Nanobody mutants against the Salipaludibacillus neizhouensis competence protein

The site on this target poses a mixed chemical problem. Most of it is a greasy, partly aromatic surface on helices and a neighbouring strand, which calls for hydrophobic side chains that fit closely. Acidic groups sit among the greasy ones, and the strand offers backbone groups that need hydrogen-bonding partners. A binder has to cover the first kind of surface without burying the wrong charge against the second.

The target is the competence protein from Salipaludibacillus neizhouensis, possibly one domain of it, and the binder is a nanobody. Everything here, structures and outcomes alike, is computed by a model that scores interfaces; nothing has been measured.

Target sequence: MTENVHSSYKITNNTVALVPSYRFDSSTRVYETKKDLYVKQPSLEMIKTACLDGFANYDGRREAAIQTGAKRKVPIAIYPNQDIYAFPTHSPTHFDCHWLFFAHIQGFTSPKNQPRQSIVTFSNGSKLLLPVSTSVLEKQMYRTSLCILRRNQYWEQSRRIQ

Starting nanobody: EVQLVESGGGLVQPGGSLRLSCAASGFLIRFFAMSWVRQAPGKGLEWVSYINRGSNEINYADSVKGRFTISRDNSKNTLYLQMNSLRAEDTASYYCARLTFSGDEYDVWGQGTLVTVSS

The predicted pose of the binder on its target:
């Protein structure tokens, strides 16, 4: 039985991770809270499209995150009003780049004797093996959390200006 | 600037109660697992309680189970420790601490608040 391959995908609050599919017929394996699916659309294109739906282009969202000190592998506020933030594990153009959605991450550990890999546990209890160290994930989690903090501070300040 | 500031310590009689607060600034407490850790005079650090970032996993040291309650209020960016039925052996400096996202270590500590349980 052949899995259905979708031509495109719209990021939602159920989106957990965007992963290279490693298949000839798709670019991205999308993990959702209750299912996964294969998509022809590249993950970076999904991110860029979702940013436009949120009334800002990807470049503007990337530049805002750089103000938090991130120079590479920049976290992106996709739908910040819905608490949807994602960060890449590699350069977004890297063939092995994974995108992780901050709100769904519960924790991560190193596999035994594999210090360059990580096992991420998501809030739904599922796990994903990643080709990056826990140090990389730790840094990306902090960068993303700072982006969220600064956005909250901006909105609080704006509401008080009358 | 990442900072944790404890308050609510003081002198209390055995059997009494205190509520400790830990105010966080420079980060959102809802994104981090947090612990209370105490240090009795002249002794090492003793873990007291833990709450994960989703507040759906809470653990206590056996010495405080049933008497202490950890909680947090994300809207106030504050962690709490409700301490009931206090005993002399609960006398210590109490610290709140933020765990790294991996949970491997504590990367931010408060300066502590002293609790003295004495008649």

Residues are numbered sequentially along each chain, not by an antibody scheme. On the target, Phe102, Phe108, Met141, Tyr142, Ile148 and Leu149 supply most of the hydrophobic surface, while Asp83 and Glu138 supply the negative charge. In the starting nanobody, CDR1 lays Leu28, Phe31 and Phe32 against the helices and pairs Arg30 with target Asp83. CDR2 brings in Arg53, next to target Gln106. CDR3 contributes Phe101, Ser102 and Asp107 around target Phe108, Glu138 and Tyr142. Each mutant below is built on the current lead, which at first is this starting design.

The first mutant carries E57N, a CDR2 swap that trades a negative side chain for a neutral amide. It ranks about level with the current lead in the prediction, so the lead stays as it is. Neither Glu57 nor Asn57 makes a lasting contact with the target, which fits the flat result: at this spot the charge has no evident partner to gain or lose.

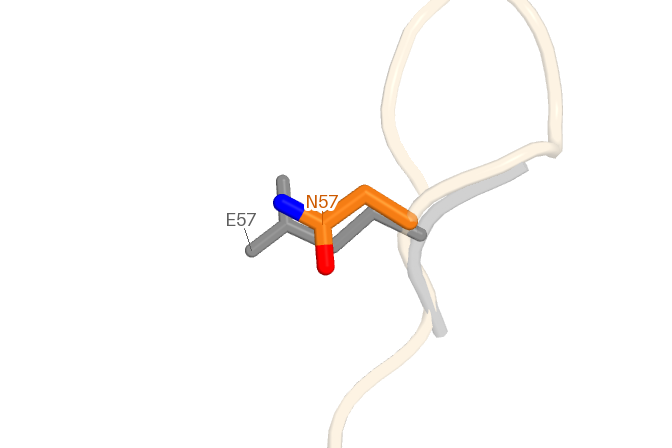
Close-up of E57N, with the old side chain in gray and the new one in orange; no target residue is close enough to be drawn in blue. The close-ups each come from a single predicted structure, whose polar contacts are dashed; the description keeps to bonds found in a majority of the models.

Next comes R98L, at the start of CDR3, where a long positive side chain becomes a short greasy one. This mutant ranks far lower, and the current lead is kept. Arg98 only grazes target Tyr142, and for Leu98 the model settles on no reliable arrangement, so there are no new contacts to read. So slight a contact doesn't explain so large a predicted loss. Arg98 may matter within the nanobody itself, but the contacts can't show that.

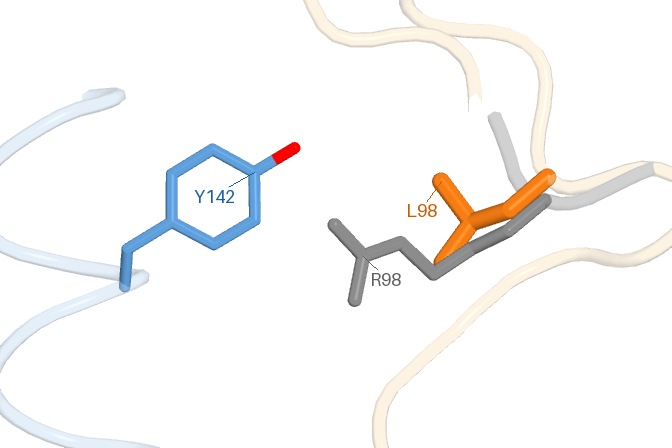
Close-up of R98L, the variant laid onto the earlier design's pose, with target Tyr142.

F31E puts a negative charge in the middle of CDR1. Predicted binding is far weaker, and the lead doesn't change. Phe31 rests against target Phe102, Ser145 and Ile148, a mostly hydrophobic patch, and with Glu31 the model no longer finds a dependable pose. A likely reason is that a charged side chain pays a high price for being buried against greasy neighbours that can't compensate for the lost water.

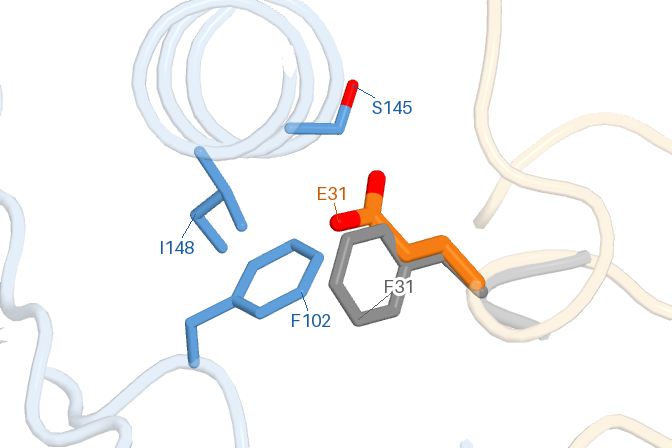
Close-up of F31E, the variant laid onto the earlier design's pose, with target Phe102, Ser145 and Ile148.

At the same position, F31L keeps the hydrophobic character but drops the aromatic ring. This mutant comes out ahead in the prediction and becomes the current lead. Leu31 touches the same three target residues as Phe31 did: Phe102, Ser145 and Ile148. The changes are next door, where Phe32 now also meets Ser145, and the Arg53 side chain gives up its contact with Gln106 for a hydrogen bond to the backbone of Phe102. Perhaps the smaller leucine lets its neighbours settle better, though the contacts alone don't prove it.

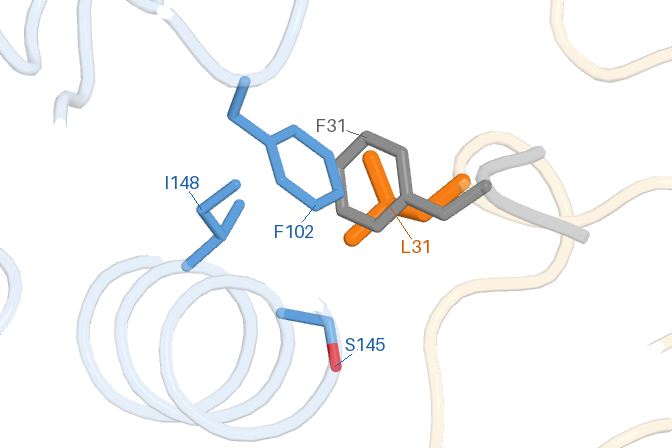
Close-up of F31L, with target Phe102, Ser145 and Ile148.

F32S moves one residue along CDR1 and replaces a large aromatic side chain with a small polar one. The mutant falls far behind in the prediction, so the lead with Leu31 stands. Phe32 lies against target Tyr142 and Ser145, whereas Ser32 keeps no lasting contact with the target at all. The simplest inference is that serine is too small and too polar to replace the hydrophobic contact with Tyr142.

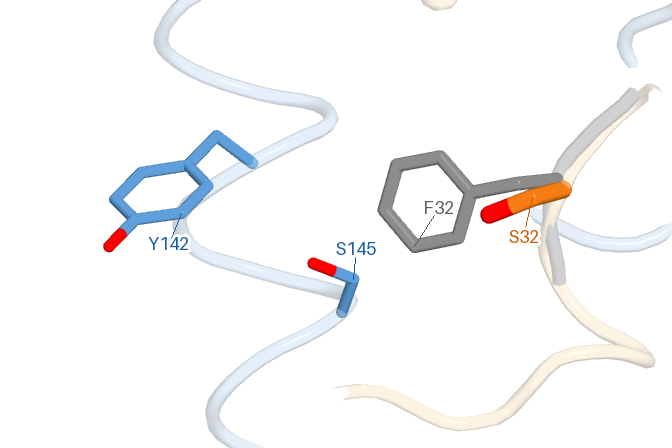
Close-up of F32S, with target Tyr142 and Ser145.

The following mutant combines two swaps, L31Q in CDR1 and S102W in CDR3. Together they rank far lower, and neither is carried forward. Leu31 had its hydrophobic contacts with Phe102, Ser145 and Ile148. Ser102 sat against target Phe108, with its backbone hydrogen-bonded to Glu138. The model gives no trustworthy pose for the double mutant, so the loss can't be divided between the swaps. A polar amide at position 31 and a very bulky ring at position 102 are both plausible culprits.

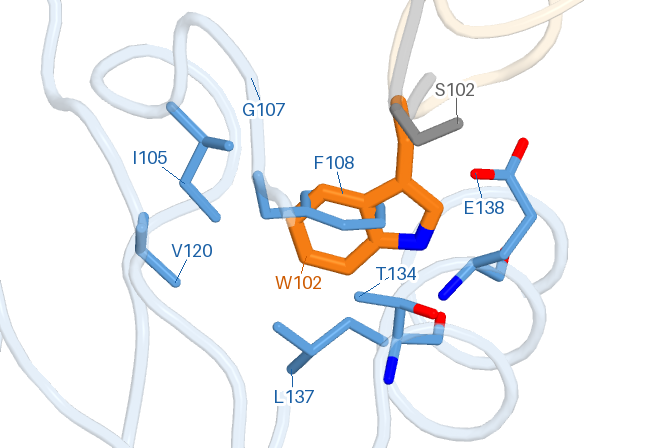
Close-up of S102W, the variant laid onto the earlier design's pose, with target Ile105, Gly107, Phe108, Val120, Thr134, Leu137 and Glu138.

D107E, late in CDR3, keeps the negative charge and lengthens the side chain by one carbon. Predicted binding is far weaker, and the current lead holds. Asp107 forms a hydrogen bond with target Tyr142; for Glu107 no reliable pose emerges. Since the charge is the same in both, the difference that remains is length, and the extra carbon may leave the acid poorly placed for Tyr142.

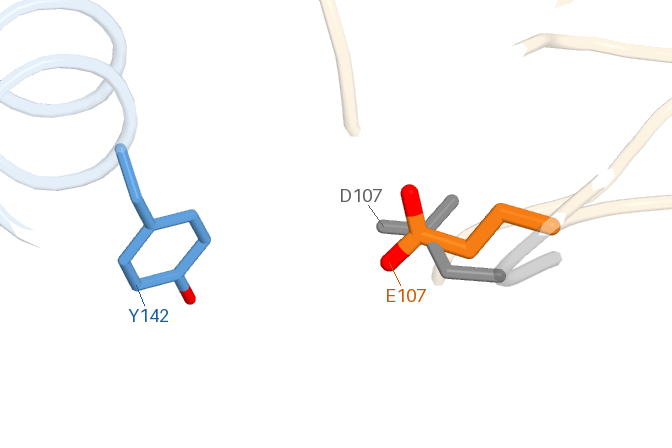
Close-up of D107E, with target Tyr142.

L28Y brings a larger, aromatic side chain with a hydroxyl to the start of CDR1. It ranks lower than the current lead, a plain loss though not a collapse, and Leu28 stays. Both side chains lie against the same target residues, Ile148, Leu149 and Asn152, so the list of contacts doesn't explain the drop. Tyrosine's greater bulk may simply fit this patch less well.

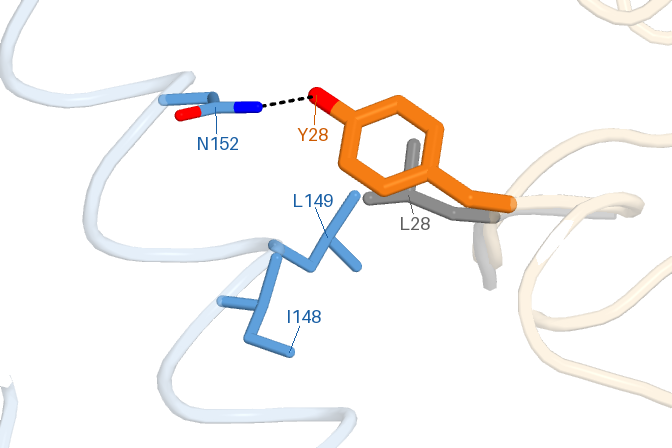
Close-up of L28Y, with target Ile148, Leu149 and Asn152.

L31Y returns an aromatic ring to position 31, this time with a hydroxyl. The mutant comes out behind in the prediction, and Leu31 is retained. Tyr31 gains a hydrogen bond to target Asp83 and still covers Phe102 and Ile148, but it loses the contact with Ser145 that Leu31 had. The new polar contact evidently doesn't make up for the swap in the model. As Phe31 also ranked below Leu31, a plausible reading is that a large ring suits this patch less well than leucine does.

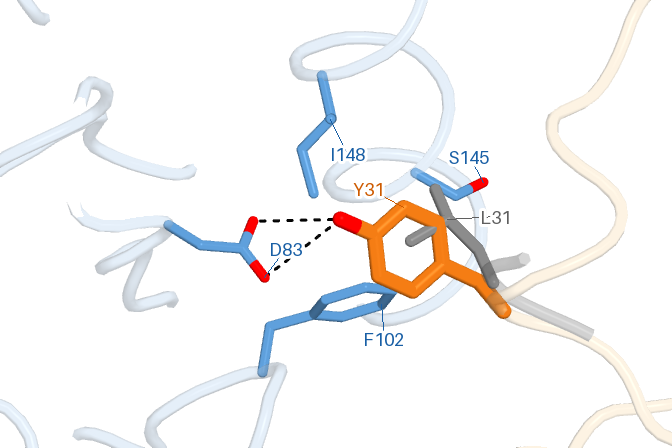
Close-up of L31Y, with target Asp83, Phe102, Ser145 and Ile148.

Two swaps come together in the next mutant: F32W, which enlarges the aromatic side chain in CDR1, and E57N, the CDR2 swap seen earlier. The pair ranks higher, and both swaps pass into the current lead. Trp32 keeps the contact with target Tyr142 while Phe32's contact with Ser145 drops out; Glu57 had only brushed Gln106, and Asn57 has no lasting contact. The broader aromatic surface against Tyr142 is the likelier source of the gain, given that E57N alone made no difference in the starting design. Still, F32W isn't tested by itself, so the credit remains shared.

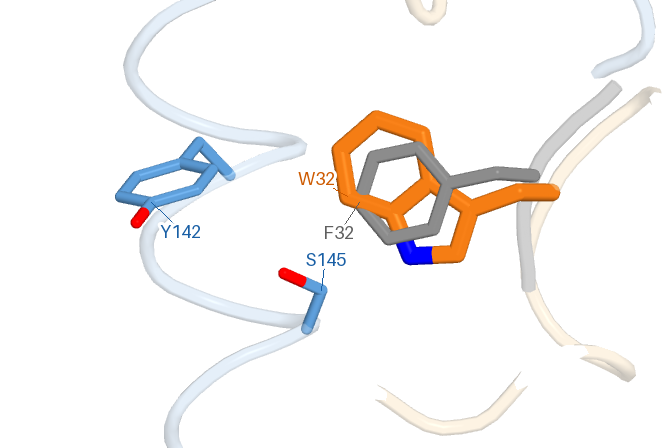
Close-up of F32W, with target Tyr142 and Ser145.

F27Q and R30F are tried together, both in CDR1. The mutant ranks far lower, leaving the lead unchanged. Position 27 makes only a glancing contact with target Leu149, before and after. The visible change is at position 30, where Arg30 had a salt bridge with target Asp83 and Phe30 finds no lasting partner. Losing that charge pairing probably hurts, but the two swaps aren't separated, and F27Q could contribute in ways the contacts don't reveal.

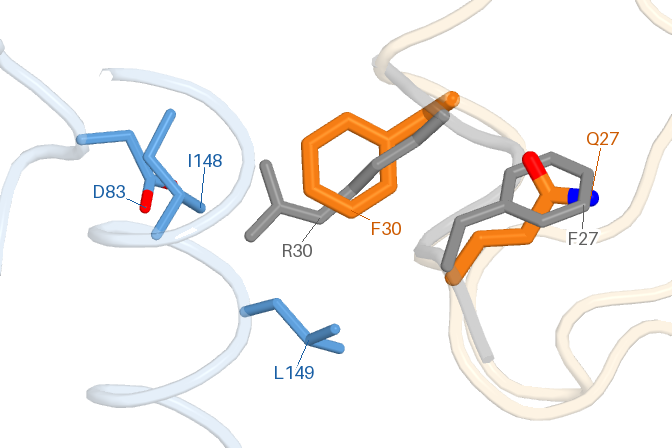
Close-up of R30F and F27Q, with target Asp83, Ile148 and Leu149.

S102D places a negative charge in CDR3, beside target Glu138. Predicted binding is far weaker, and Ser102 stays in the current lead. Ser102 sits against Phe108, and its backbone hydrogen-bonds to Glu138; with Asp102 the model offers no dependable pose. Repulsion between two acidic side chains is the natural inference here.

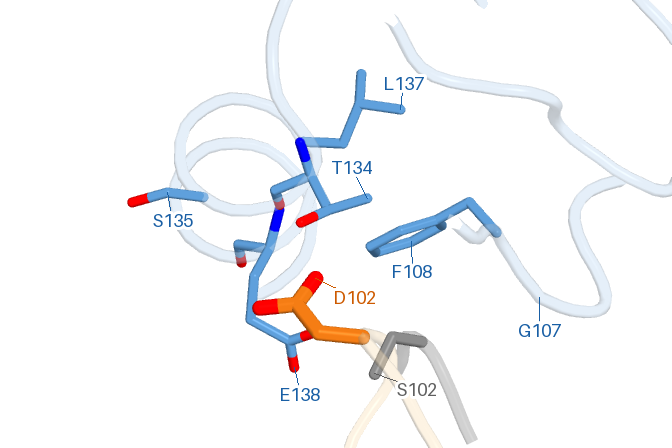
Close-up of S102D, the variant laid onto the earlier design's pose, with target Gly107, Phe108, Thr134, Ser135, Leu137 and Glu138.

R53K and S102T make up another double mutant, one swap in CDR2 and one in CDR3. It ranks lower than the current lead, and neither swap is kept. Lys53 holds on to the side-chain hydrogen bonds that Arg53 makes to the backbone of target Phe102 and Ile105, but not to the contact with the Phe102 side of the interface. Thr102 touches Phe108 and Glu138, while the backbone hydrogen bond to Glu138 is no longer seen. Either loss could matter, and this mutant can't say which.

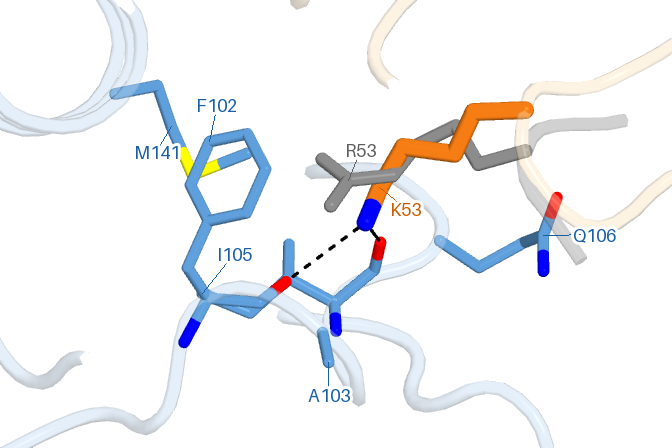
Close-up of R53K, with target Phe102, Ala103, Ile105, Gln106 and Met141.

S102K tests a long, positive side chain at the same CDR3 position. The prediction places it level with the current lead, so nothing is carried forward. Lys102 still lies against Phe108, reaches Thr134 as well, and keeps the backbone hydrogen bond to Glu138; a further hydrogen bond links its backbone with that of Phe108. These additions bring no predicted advantage. That lysine is tolerated where aspartate is not does fit a site with an acidic neighbour.

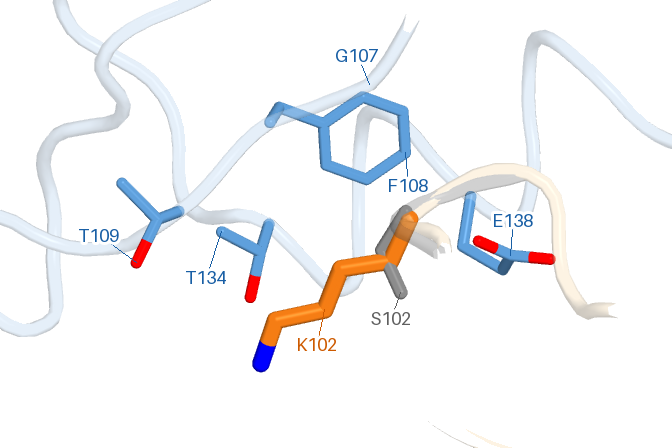
Close-up of S102K, with target Gly107, Phe108, Thr109, Thr134 and Glu138.

L28F revisits the start of CDR1 with an aromatic ring that lacks a hydroxyl. The mutant comes out behind in the prediction, and Leu28 remains. Phe28 meets the same target residues as Leu28, namely Ile148, Leu149 and Asn152, so once more the contacts themselves are silent. With tyrosine and phenylalanine both ranking lower, the shared feature is the bulky ring, not the hydroxyl.

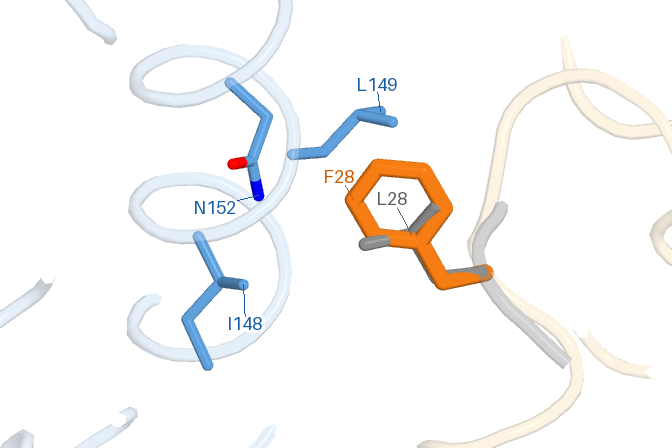
Close-up of L28F, with target Ile148, Leu149 and Asn152.

D104Q exchanges a negative side chain in CDR3 for a neutral, slightly longer amide. This mutant ranks higher and becomes the current lead. Asp104 has no lasting contact with the target, and Gln104 only skims Phe108 and Thr109, while nearby Phe101 loses its contact with Glu138. Contacts this faint hardly account for the gain. Removing a negative charge from a binder that faces an acidic patch may help, but that is a tentative reading.

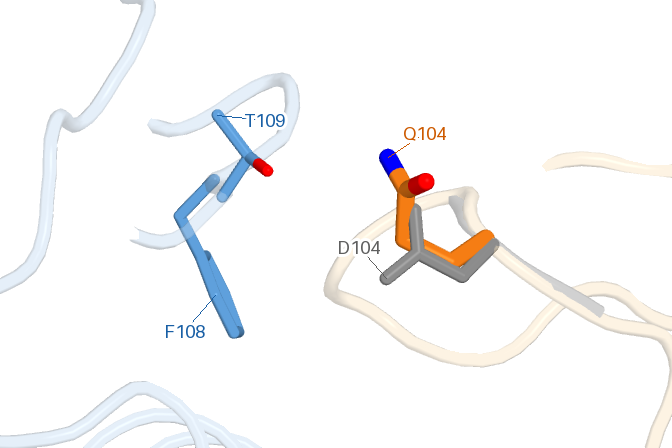
Close-up of D104Q, with target Phe108 and Thr109.

L28F is then tried again, now alongside Gln104. It ranks lower here too, and the lead keeps Leu28. The contacts with Ile148, Leu149 and Asn152 are again the same for both side chains. The repeat shows that the predicted preference for leucine doesn't depend on which residue sits at position 104.

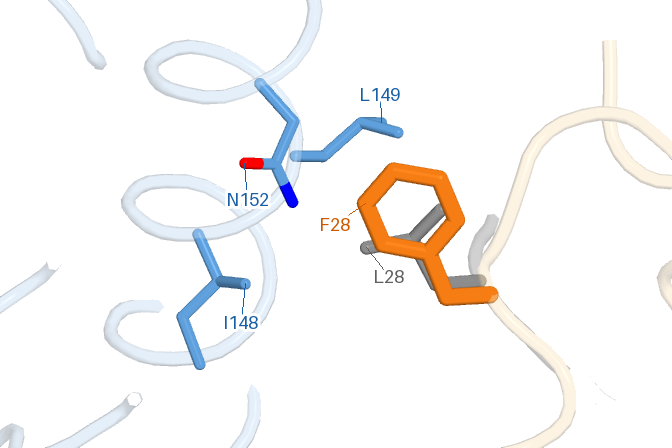
Close-up of L28F in the newer lead, with target Ile148, Leu149 and Asn152.

R53I replaces the CDR2 arginine with a branched, greasy side chain. Predicted binding is far weaker, and Arg53 is retained. The arginine side chain hydrogen-bonds to the backbone of target Phe102 and Ile105 and also rests against Phe102. Ile53 has only a hydrogen bond from its own backbone to Gln106, although Phe101 regains its contact with Glu138. Isoleucine's side chain can't form hydrogen bonds, which probably leaves those target backbone groups unsatisfied.

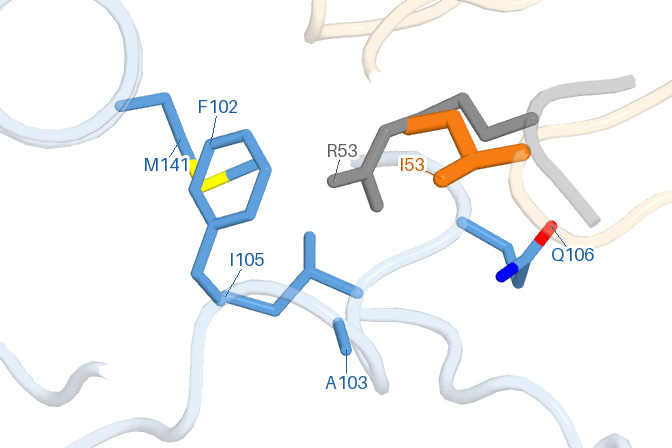
Close-up of R53I, with target Phe102, Ala103, Ile105, Gln106 and Met141.

The overall best is the lead that carries F31L, F32W, E57N and D104Q, and it ranks far higher than the starting design in the prediction.

Best nanobody: EVQLVESGGGLVQPGGSLRLSCAASGFLIRLWAMSWVRQAPGKGLEWVSYINRGSNNINYADSVKGRFTISRDNSKNTLYLQMNSLRAEDTASYYCARLTFSGQEYDVWGQGTLVTVSS

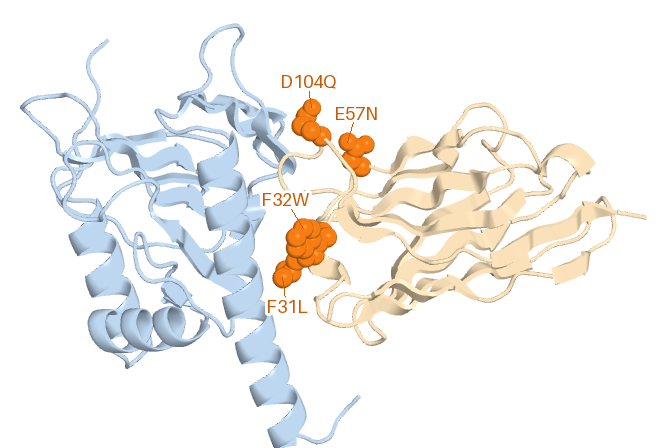
The whole final complex, with the target in pale blue, the binder in pale orange, and the side chains that differ from the start as orange spheres.

What the predictions favor at this site is a hydrophobic core with a few well-placed polar contacts around it. In CDR1, position 28 wants leucine against target Ile148, Leu149 and Asn152; larger aromatic rings touch the same residues but rank lower. Position 31 also does best with leucine, ahead of phenylalanine and tyrosine, and a negative charge there is strongly disfavored. Position 32 needs a large aromatic side chain facing Tyr142: serine fails, and tryptophan looks promising, though it was only tried together with E57N. Arg30 is worth keeping for its salt bridge with Asp83, with the caution that its loss was only tested alongside F27Q.

In CDR2, position 53 needs a side chain that can hydrogen-bond to the backbone of Phe102 and Ile105. Arginine serves well and isoleucine does not; lysine keeps those bonds, but its own effect is hidden behind S102T. Position 57 appears free to vary.

In CDR3, Phe101 covers Phe108, Met141 and Tyr142 and was never changed, so its importance is inferred from its contacts alone. Position 102 accepts serine or lysine but not aspartate, in keeping with Glu138 close by. Position 104 favors neutral glutamine over aspartate. Negative charge isn't barred everywhere, however: Asp107 is preferred to the longer glutamate, probably for its hydrogen bond to Tyr142. Arg98 is best left alone, even though its contacts don't say why.

The broad advice, as far as these predictions go, is to fit the greasy patch closely instead of filling it with the largest ring, to keep new acids away from Glu138, and to preserve the polar contacts that already have partners.